The binder covered a face of a STAS domain-containing protein from a Chloroflexota bacterium, where a strand runs between two helices and hydrophobic side chains lie among charged ones. The structures and binding outcomes described here were all computed, not measured.

Target: MSNTLFLNATTPESMKVISQLDEQGHKSRIANSLQAAIRALEEHVPDLVVIDASLEFSSTTALIYIRNMFSGEIAAYGEKISAATRQLLVHLGVTVILRSISEIASLLLSRSSAHALKGAA

Starting nanobody: QVQLVETGGGLVQAGGSLRLSCVASGGTFTTYWTGWFRQAPGKERDFVAGISGSGGSTYYQDSVKGRFTISRDNAKNTVYLQMNSLKPEDTAVYYCKALINPPSSNGWVTSVWGRGTLVTVSS

Co-folded model of the target and the binder:
């Protein structure tokens, strides 16, 4: 069962996405500040961290703090991510950069289907 | 333990109206979101409408926009679905689902489903 830490998932679209993931057995945690995210990472290491690359929470300092604490996969989304922000994300090892949180959900659900098929073999 | 109970289902003629209620009980918790879903016989469960825990943001499936209204009364821990201009294709069992944060959950999102209430729309 995969679990995901969502940073600043406050929009109606993000809640619909979290509900969709829940229906498929994914566990979610929401952190609305860098301090809450730090506490969440210290308490339980997630399989994935998802960030909104268009929000101030995604500042250079915050991203560096998160990457220093968490070596696992980080995915980012945003409709208009600046070239500078994209370069920082790539430098920090973020390889999943999508336009919307709905695309993040589609990716995660696709991975769950592929994993289940491999497990059945 | 948090429980959700739907009420207000029943038999109604096409063009009629019903109001569904989803009452949450079972302790202190923060609600992130509540959604209504429906499942017709032989079909998958479909999203209908959702509302934020504060009540400030709503979202509707296209097929119900303009006919259904979701609202909440936080003092009563109740979410409503007002269904107007009902059509036979609205016939289904309607479920409410909440995403909550119980006080001792350390920020984890927990989901709760109601048992469902049957809505039948006849010609």
């Amino acid at each position: 069962m995969s679990n995901t830490l969502f940073l600043n998932a406050t929009t109606p679209e993000s809640m619909k996405v979290i509900s969709q993931l829940d229906e498929q057995g994914h566990k979610s945690r929401i952190a609305n500040s860098l301090q809450a995210a730090i506490r969440a990472l210290e308490e339980h290491v997630p399989d994935l961290v998802v960030i909104d690359a268009s929000l101030e929470f995604s500042s250079t300092t915050a991203l560096i703090y998160i990457r220093n604490m968490f070596s696992g996969e980080i995915a980012a989304y945003g409709e208009k991510i600046s070239a500078a922000t994209r370069q920082l994300l790539v430098h920090l090892g973020v390889t999943v950069i999508l336009r919307s949180i709905s695309e993040i959900a589609s990716l995660l659900l696709s991975r769950s289907s592929a994993h289940a098929l491999k497990g059945a073999a | 333990q948090v429980q959700l109970v739907e009420t207000g289902g029943g038999l109604v003629q096409a063009g009629g109206s019903l109001r569904l209620s989803c009452v949450a009980s079972g302790g202190t918790f923060t609600t992130y979101w509540t959604g209504w879903f429906r499942q017709a016989p032989g079909k998958e469960r479909d999203f209908v409408a959702g509302i934020s825990g504060s009540g400030g943001s709503t979202y509707y499936q296209d097929s119900v926009k303009g006919r259904f209204t979701i609202s909440r009364d936080n003092a009563k821990n109740t979410v409503y679905l007002q269904m107007n201009s009902l059509k036979p294709e609205d016939t289904a069992v309607y479920y409410c689902k909440a995403l909550i944060n119980p006080p001792s959950s350390n920020g984890w999102v927990t989901s709760v489903w109601g048992r469902g209430t049957l809505v039948t729309v006849s010609s």

Numbering is sequential along each chain, rather than by an antibody scheme.

## Round 1: Pro103 and Trp108

Binder proline 103 went to arginine and tryptophan 108 to tyrosine, both in CDR3. Pro103 had no lasting contact, while Trp108 lay against target Asn3, Lys27, Ser28, Arg29 and His44. The predicted call was worse binding. Tyr108 hydrogen-bonded to Asn3 and His44, but Arg103 found no partner, and binder Lys97 lost its salt bridge to target Asp22. Neither mutation could be blamed alone.

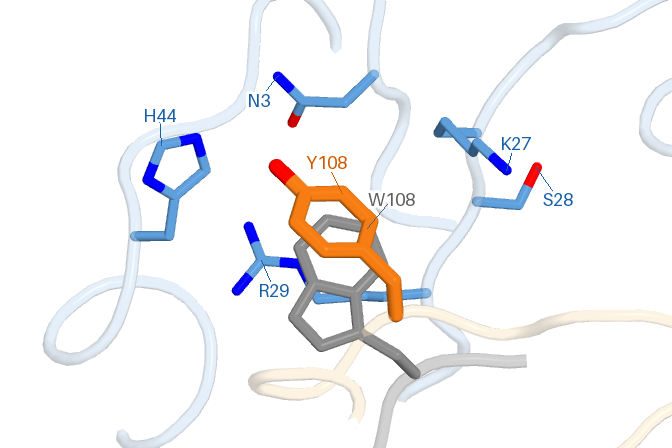
Tryptophan 108 to tyrosine near target Asn3, Arg29 and His44, with the old side chain gray, the new orange and the target blue. Dashes in these pictures mark polar contacts in a single prediction; the discussion ignores those that don't recur across predictions.

## Round 2: Asn106

Binder asparagine 106, whose backbone hydrogen-bonded to target Arg29, went to isoleucine. Think of this as a predicted upgrade to binding, and it became the running best. Ile106 settled against Arg39, Ala40 and Glu43 on the second helix, probably covering the alanine and the aliphatic stems of its charged neighbours. Binder Trp108 also gained a hydrogen bond to Glu43.

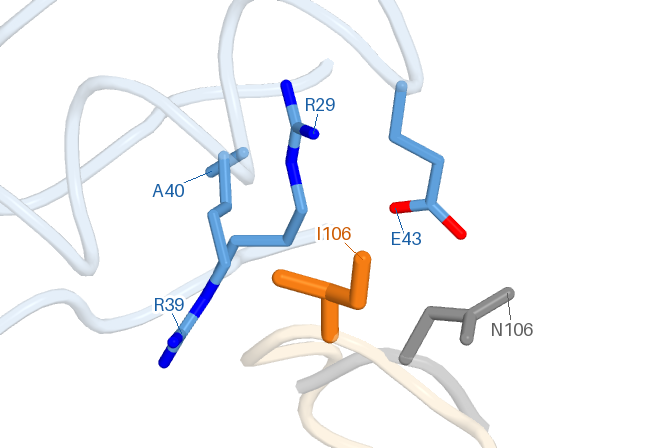
Asparagine 106 to isoleucine, with target Arg29, Arg39, Ala40 and Glu43.

## Round 3: Ser105, Ile106 and Trp108

Binder serine 105 went to aspartate, isoleucine 106 to tyrosine and tryptophan 108 to tyrosine. Ser105 had been unengaged, Ile106 met the second helix, and Trp108 spanned target Asn3, Lys27, Arg29, Glu43 and His44. Predicted affinity fell steeply. Asp105 bonded to target Asn32 and Ser33, and Tyr106 to Arg29 and Glu43, but Tyr108 kept only Arg29. Binder Tyr32, Phe47 and Val109 also lost contacts, suggesting that the new bonds came with a less favorable pose.

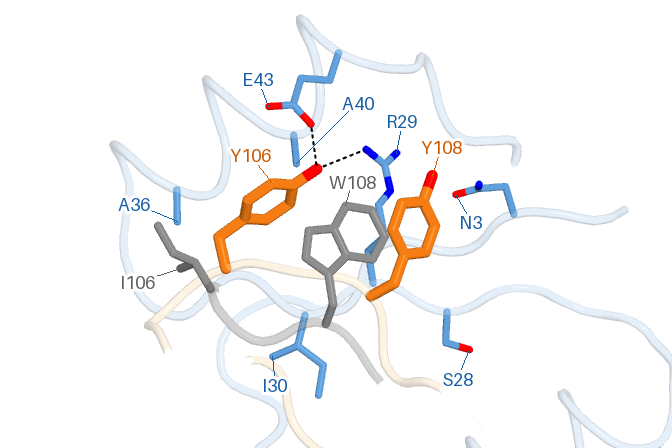
Isoleucine 106 and tryptophan 108 to tyrosine near target Arg29, Ala40 and Glu43, with the old binder laid onto the new pose.

## Round 4: Tyr32, Ile106 and Val109

Binder tyrosine 32 went to arginine, isoleucine 106 to phenylalanine and valine 109 to isoleucine. Tyr32, in CDR1, had touched target Ile30, Ile106 the second helix, and Val109 Ser28 and Ile30. The variant likely ranked far below the running best as a binder. Ile109 preserved the valine's contacts, but Arg32 only grazed the target and Phe106 kept just Glu43, so thinner hydrophobic packing may have been responsible.

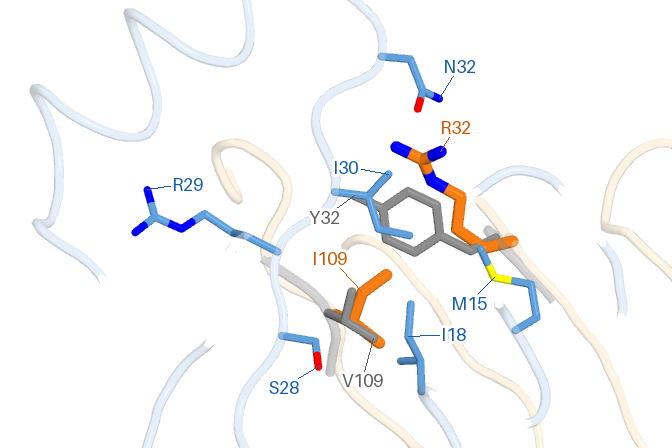
Valine 109 to isoleucine and tyrosine 32 to arginine, with target Met15, Ser28 and Ile30.

## Round 5: Leu99

Binder leucine 99, a CDR3 residue resting against Ile18 and Ser19 on the target's first helix, went to methionine. This was predicted to leave the binder much less able to bind, and no reliable pose emerged. Since hydrophobicity was retained, leucine's compact, branched shape probably mattered.

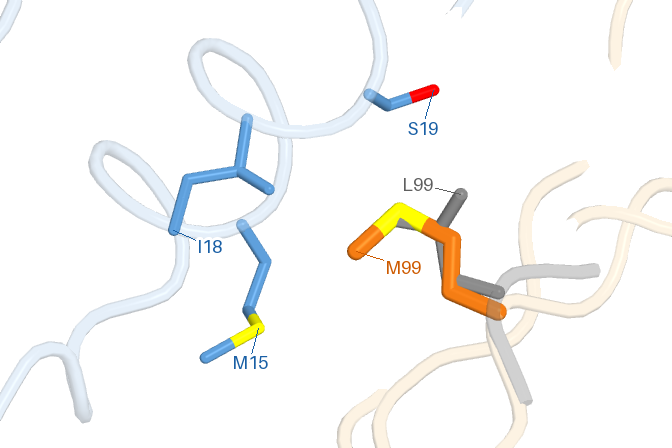
Leucine 99 to methionine, with target Met15, Ile18 and Ser19.

## Round 6: Tyr32, Thr58 and Tyr59

Binder tyrosine 32 went to asparagine and, in CDR2, threonine 58 to aspartate and tyrosine 59 to glutamine. Tyr32 had met target Ile30, Thr58 brushed Pro12, and Tyr59 covered Pro12 and Lys16. Predicted affinity showed a large decline from the running best. The binder could not be placed with confidence, perhaps because two aromatic contacts were surrendered together.

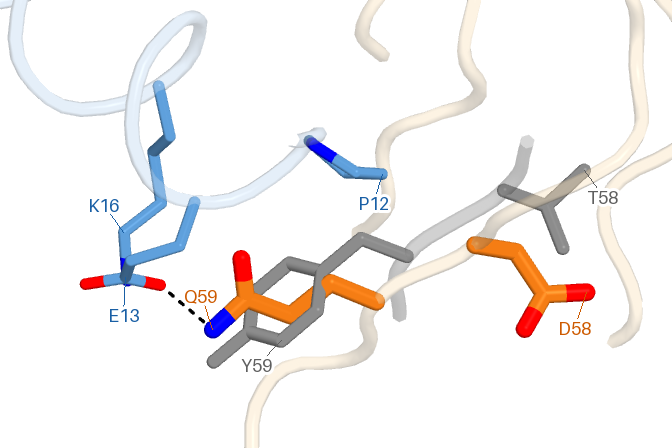
Tyrosine 59 to glutamine and threonine 58 to aspartate, with target Pro12, Glu13 and Lys16.

## Round 7: Gly107

Binder glycine 107, which shared a backbone hydrogen bond with target Ile30, went to histidine. The computed call was far worse binding. His107 bonded to Glu43 instead, while binder Ile106 lost its hold on the second helix. The added side chain probably rearranged the loop.

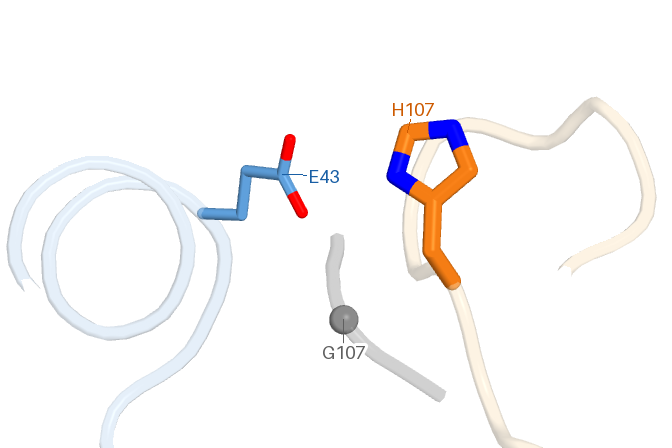
Glycine 107 to histidine near target Glu43, with the old binder laid onto the new pose.

## Round 8: Trp33, Tyr59 and Gly107

Binder tryptophan 33 went to phenylalanine, tyrosine 59 to tryptophan and glycine 107 to tryptophan. Trp33 had lain against target Met15 and Ser19, Tyr59 against Pro12 and Lys16, and Gly107 along Ile30. Think of the set as a major predicted downgrade. No dependable pose formed. Bulk at 107 was a plausible cause given round 7, but was not isolated.

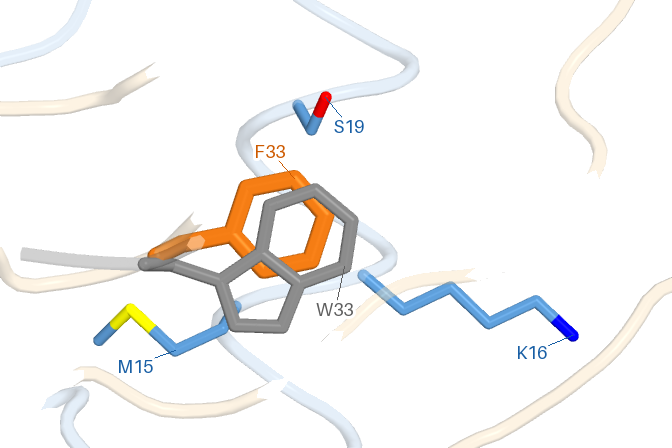
Tryptophan 33 to phenylalanine, with target Met15, Lys16 and Ser19.

## Round 9: Ser57 and Tyr59

Binder serine 57 went to glycine and tyrosine 59 to aspartate. Both had touched target Pro12, and the tyrosine also Lys16. Predicted affinity climbed, and the pair was carried forward. Gly57 only skimmed Pro12, while Asp59 formed a salt bridge with Lys16. Charge pairing may have outweighed the lost packing, although the glycine could also have contributed.

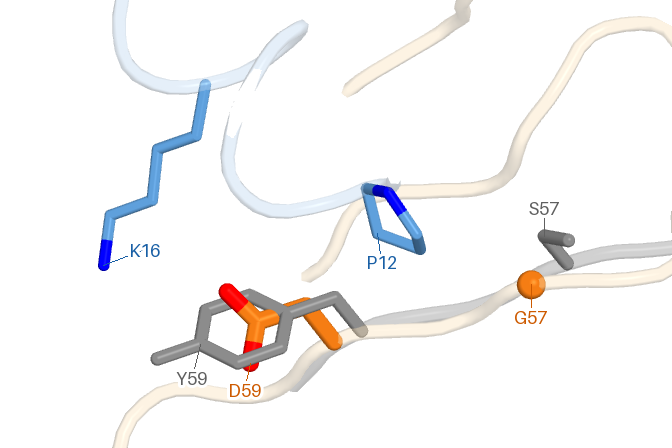
Tyrosine 59 to aspartate and serine 57 to glycine, with target Pro12 and Lys16.

## Round 10: Asp59 and Val109

Binder aspartate 59 went to phenylalanine and valine 109 to alanine. Asp59 had paired with target Lys16, while Val109 touched Ile18, Ser28 and Ile30 and bonded backbone to backbone with Ser28. The variant likely ranked well below the running best as a binder, and its pose was uncertain. Losing either the charge pair or the valine's hydrophobic bulk could have been costly.

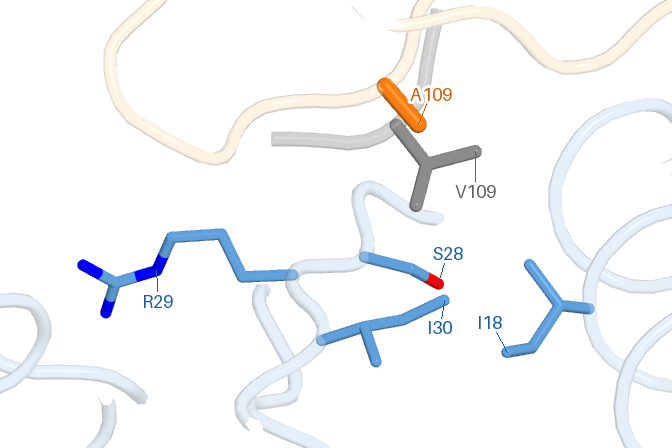
Valine 109 to alanine near target Ile18, Ser28 and Ile30, with the variant laid onto the earlier pose.

## Round 11: Ile106 and Trp108

Binder isoleucine 106 went to glutamine and tryptophan 108 to leucine. Ile106 had covered the second helix, and Trp108 met target Asn3, Arg29, Glu43 and His44. The pair was expected to leave the binder far less able to bind. No trustworthy pose appeared, possibly because both a hydrophobic contact and a broad ring were gone.

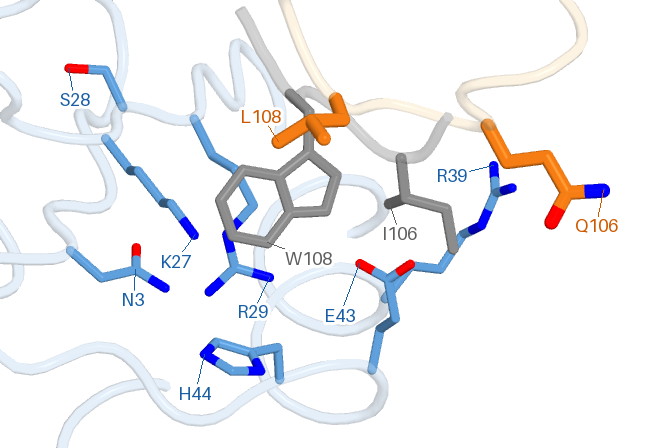
Tryptophan 108 to leucine and isoleucine 106 to glutamine near target Arg29, Arg39 and His44, with the variant laid onto the earlier pose.

## Round 12: Ser52, Ile106 and Trp108

Binder serine 52 went to threonine, isoleucine 106 to tyrosine and tryptophan 108 to tyrosine. Ser52, in CDR2, had no regular partner, and the other two sat as before round 11. Predicted affinity improved over the running best, and all three were kept. Thr52 reached target Pro12. Tyr106 covered Arg39, Ala40 and Glu43 and hydrogen-bonded to Arg39, while Tyr108 bonded to Asn3 and His44 and lay against Lys27 and Arg29. Rings bearing hydroxyls plausibly suited these polar patches, but the same tyrosines had fared badly in round 3, so context evidently mattered.

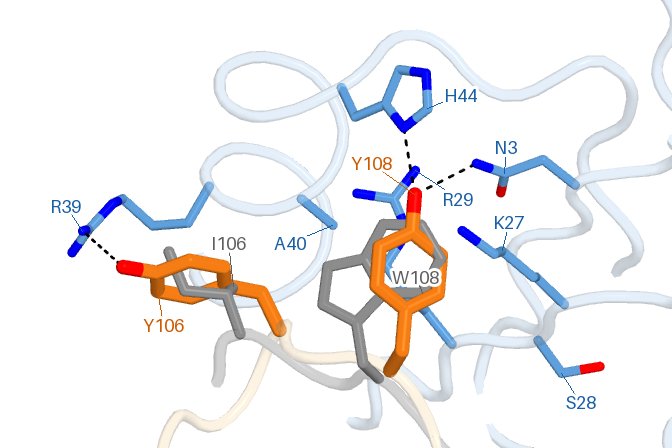
Tryptophan 108 and isoleucine 106 to tyrosine, with target Asn3, Arg29, Arg39 and His44.

## Round 13: Tyr32, Gly57 and Tyr108

Binder tyrosine 32 went to phenylalanine, glycine 57 to tyrosine and tyrosine 108 to alanine. Tyr32 had touched target Met15 and Ile30, Gly57 grazed Pro12, and Tyr108 bridged Asn3 and His44. The predicted call was worse binding. Tyr57 leaned on Pro12, but Phe32 lost Met15 and Ala108 scarcely reached the strand. The lost packing and hydrogen bonds probably outweighed the gain.

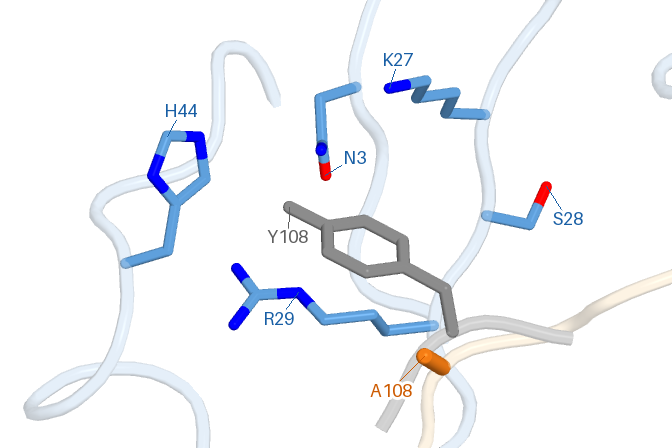
Tyrosine 108 to alanine, with target Asn3, Lys27, Arg29 and His44.

## Round 14: Tyr32, Gly107 and Tyr108

Binder tyrosine 32 went to glycine, glycine 107 to glutamate and tyrosine 108 to asparagine. The tyrosines sat as just described, and Gly107 brushed target Ser28 and Arg29. Think of these as a predicted downgrade. Gly32 and Glu107 made only glancing contact. Asn108 kept Asn3 and Lys27 but lost Arg29 and His44, and binder Tyr106 lost its bond to Arg39. New contacts from binder Ser105 apparently did not compensate.

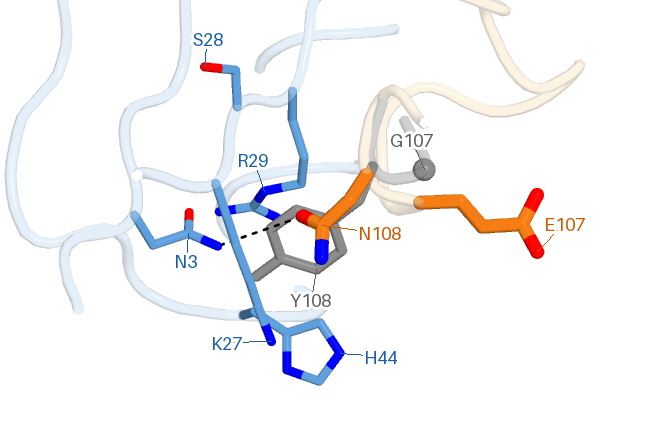
Tyrosine 108 to asparagine and glycine 107 to glutamate, with target Asn3, Lys27, Ser28 and Arg29.

## Round 15: Tyr32, Thr52 and Ser111

Binder tyrosine 32 went to arginine, threonine 52 to phenylalanine and serine 111 to glycine. Their respective target partners had been Met15 and Ile30, Pro12, and Asp22. Predicted affinity dropped sharply. Phe52 spread across Thr10, Thr11, Pro12 and Met15, Arg32 kept only Ile30, and Gly111 bonded to Asp22 through its backbone. Binder Trp33 lost Ser19 and Val109 lost packing against Ser28, hinting at a disturbed central fit.

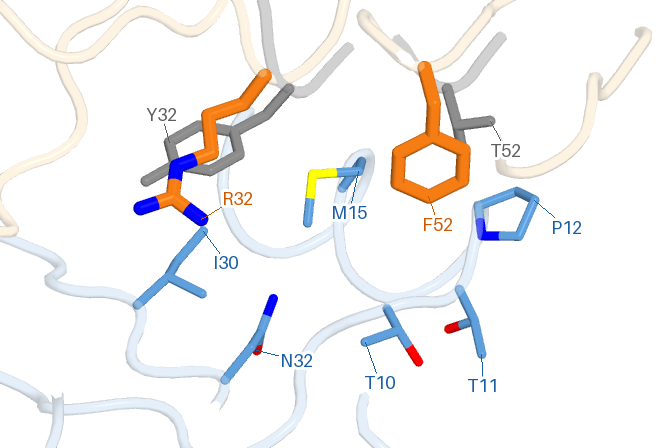
Threonine 52 to phenylalanine and tyrosine 32 to arginine, with target Thr10, Pro12, Met15 and Ile30.

## Round 16: Tyr32 and Tyr108

Binder tyrosine 32, against target Met15 and Ile30, went to phenylalanine, and tyrosine 108, between Asn3 and His44, to asparagine. The variant likely ranked far below the running best as a binder. Phe32 kept both partners, but Asn108 hardly met the strand and binder Lys97 lost its salt bridge to Asp22. This pointed toward position 108, although the contacts did not explain why the fall exceeded round 14's.

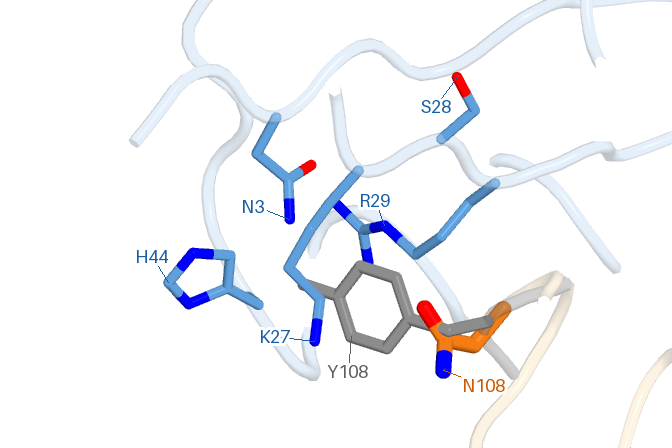
Tyrosine 108 to asparagine, with target Asn3, Lys27, Arg29 and His44.

## What the target wants

The best design came from round 12 and was predicted to bind far better than the start, with a confidently modelled interface. It carried Thr52, Gly57, Asp59, Tyr106 and Tyr108.

Final nanobody: QVQLVETGGGLVQAGGSLRLSCVASGGTFTTYWTGWFRQAPGKERDFVAGITGSGGGTDYQDSVKGRFTISRDNAKNTVYLQMNSLKPEDTAVYYCKALINPPSSYGYVTSVWGRGTLVTVSS

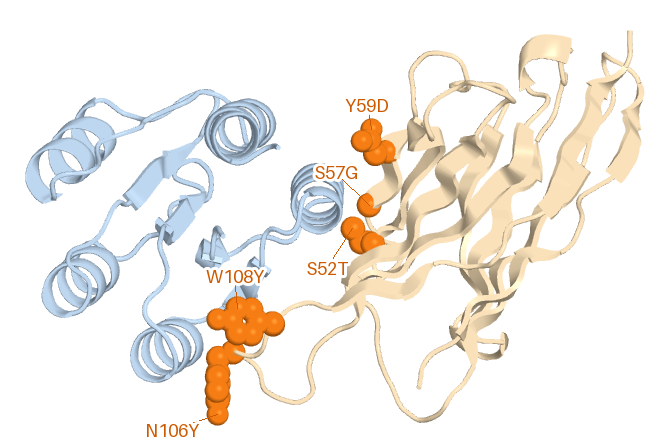
The final complex, with the target pale blue, the binder pale orange and side chains differing from the start as orange spheres.

The predictions favored a hydrophobic centre, with binder Tyr32, Trp33, Leu99 and Val109 covering target Met15, Ile18 and Ile30, and Val109 pairing its backbone with Ser28. Beside it, binder Lys97 and Ser111 supplied a positive charge and a hydroxyl for the acidic patch at Asp22 and Glu23, while framework Phe47 and Trp113 met Lys16 and Glu23.

On the other flank, they favored isoleucine or tyrosine at binder 106 against the second helix, and an aromatic hydrogen-bond donor at 108 near target Asn3 and His44. In CDR2, the preferred set was Thr52, Gly57 and Asp59, though the aspartate's salt bridge to Lys16 was not evident in the final model.

The clearest mutations to avoid were methionine at 99 and histidine at 107, each predicted to be very costly alone. Every variant that replaced Tyr32, added a side chain at 107 or removed the ring at 108 also ranked lower, although mostly with other mutations present.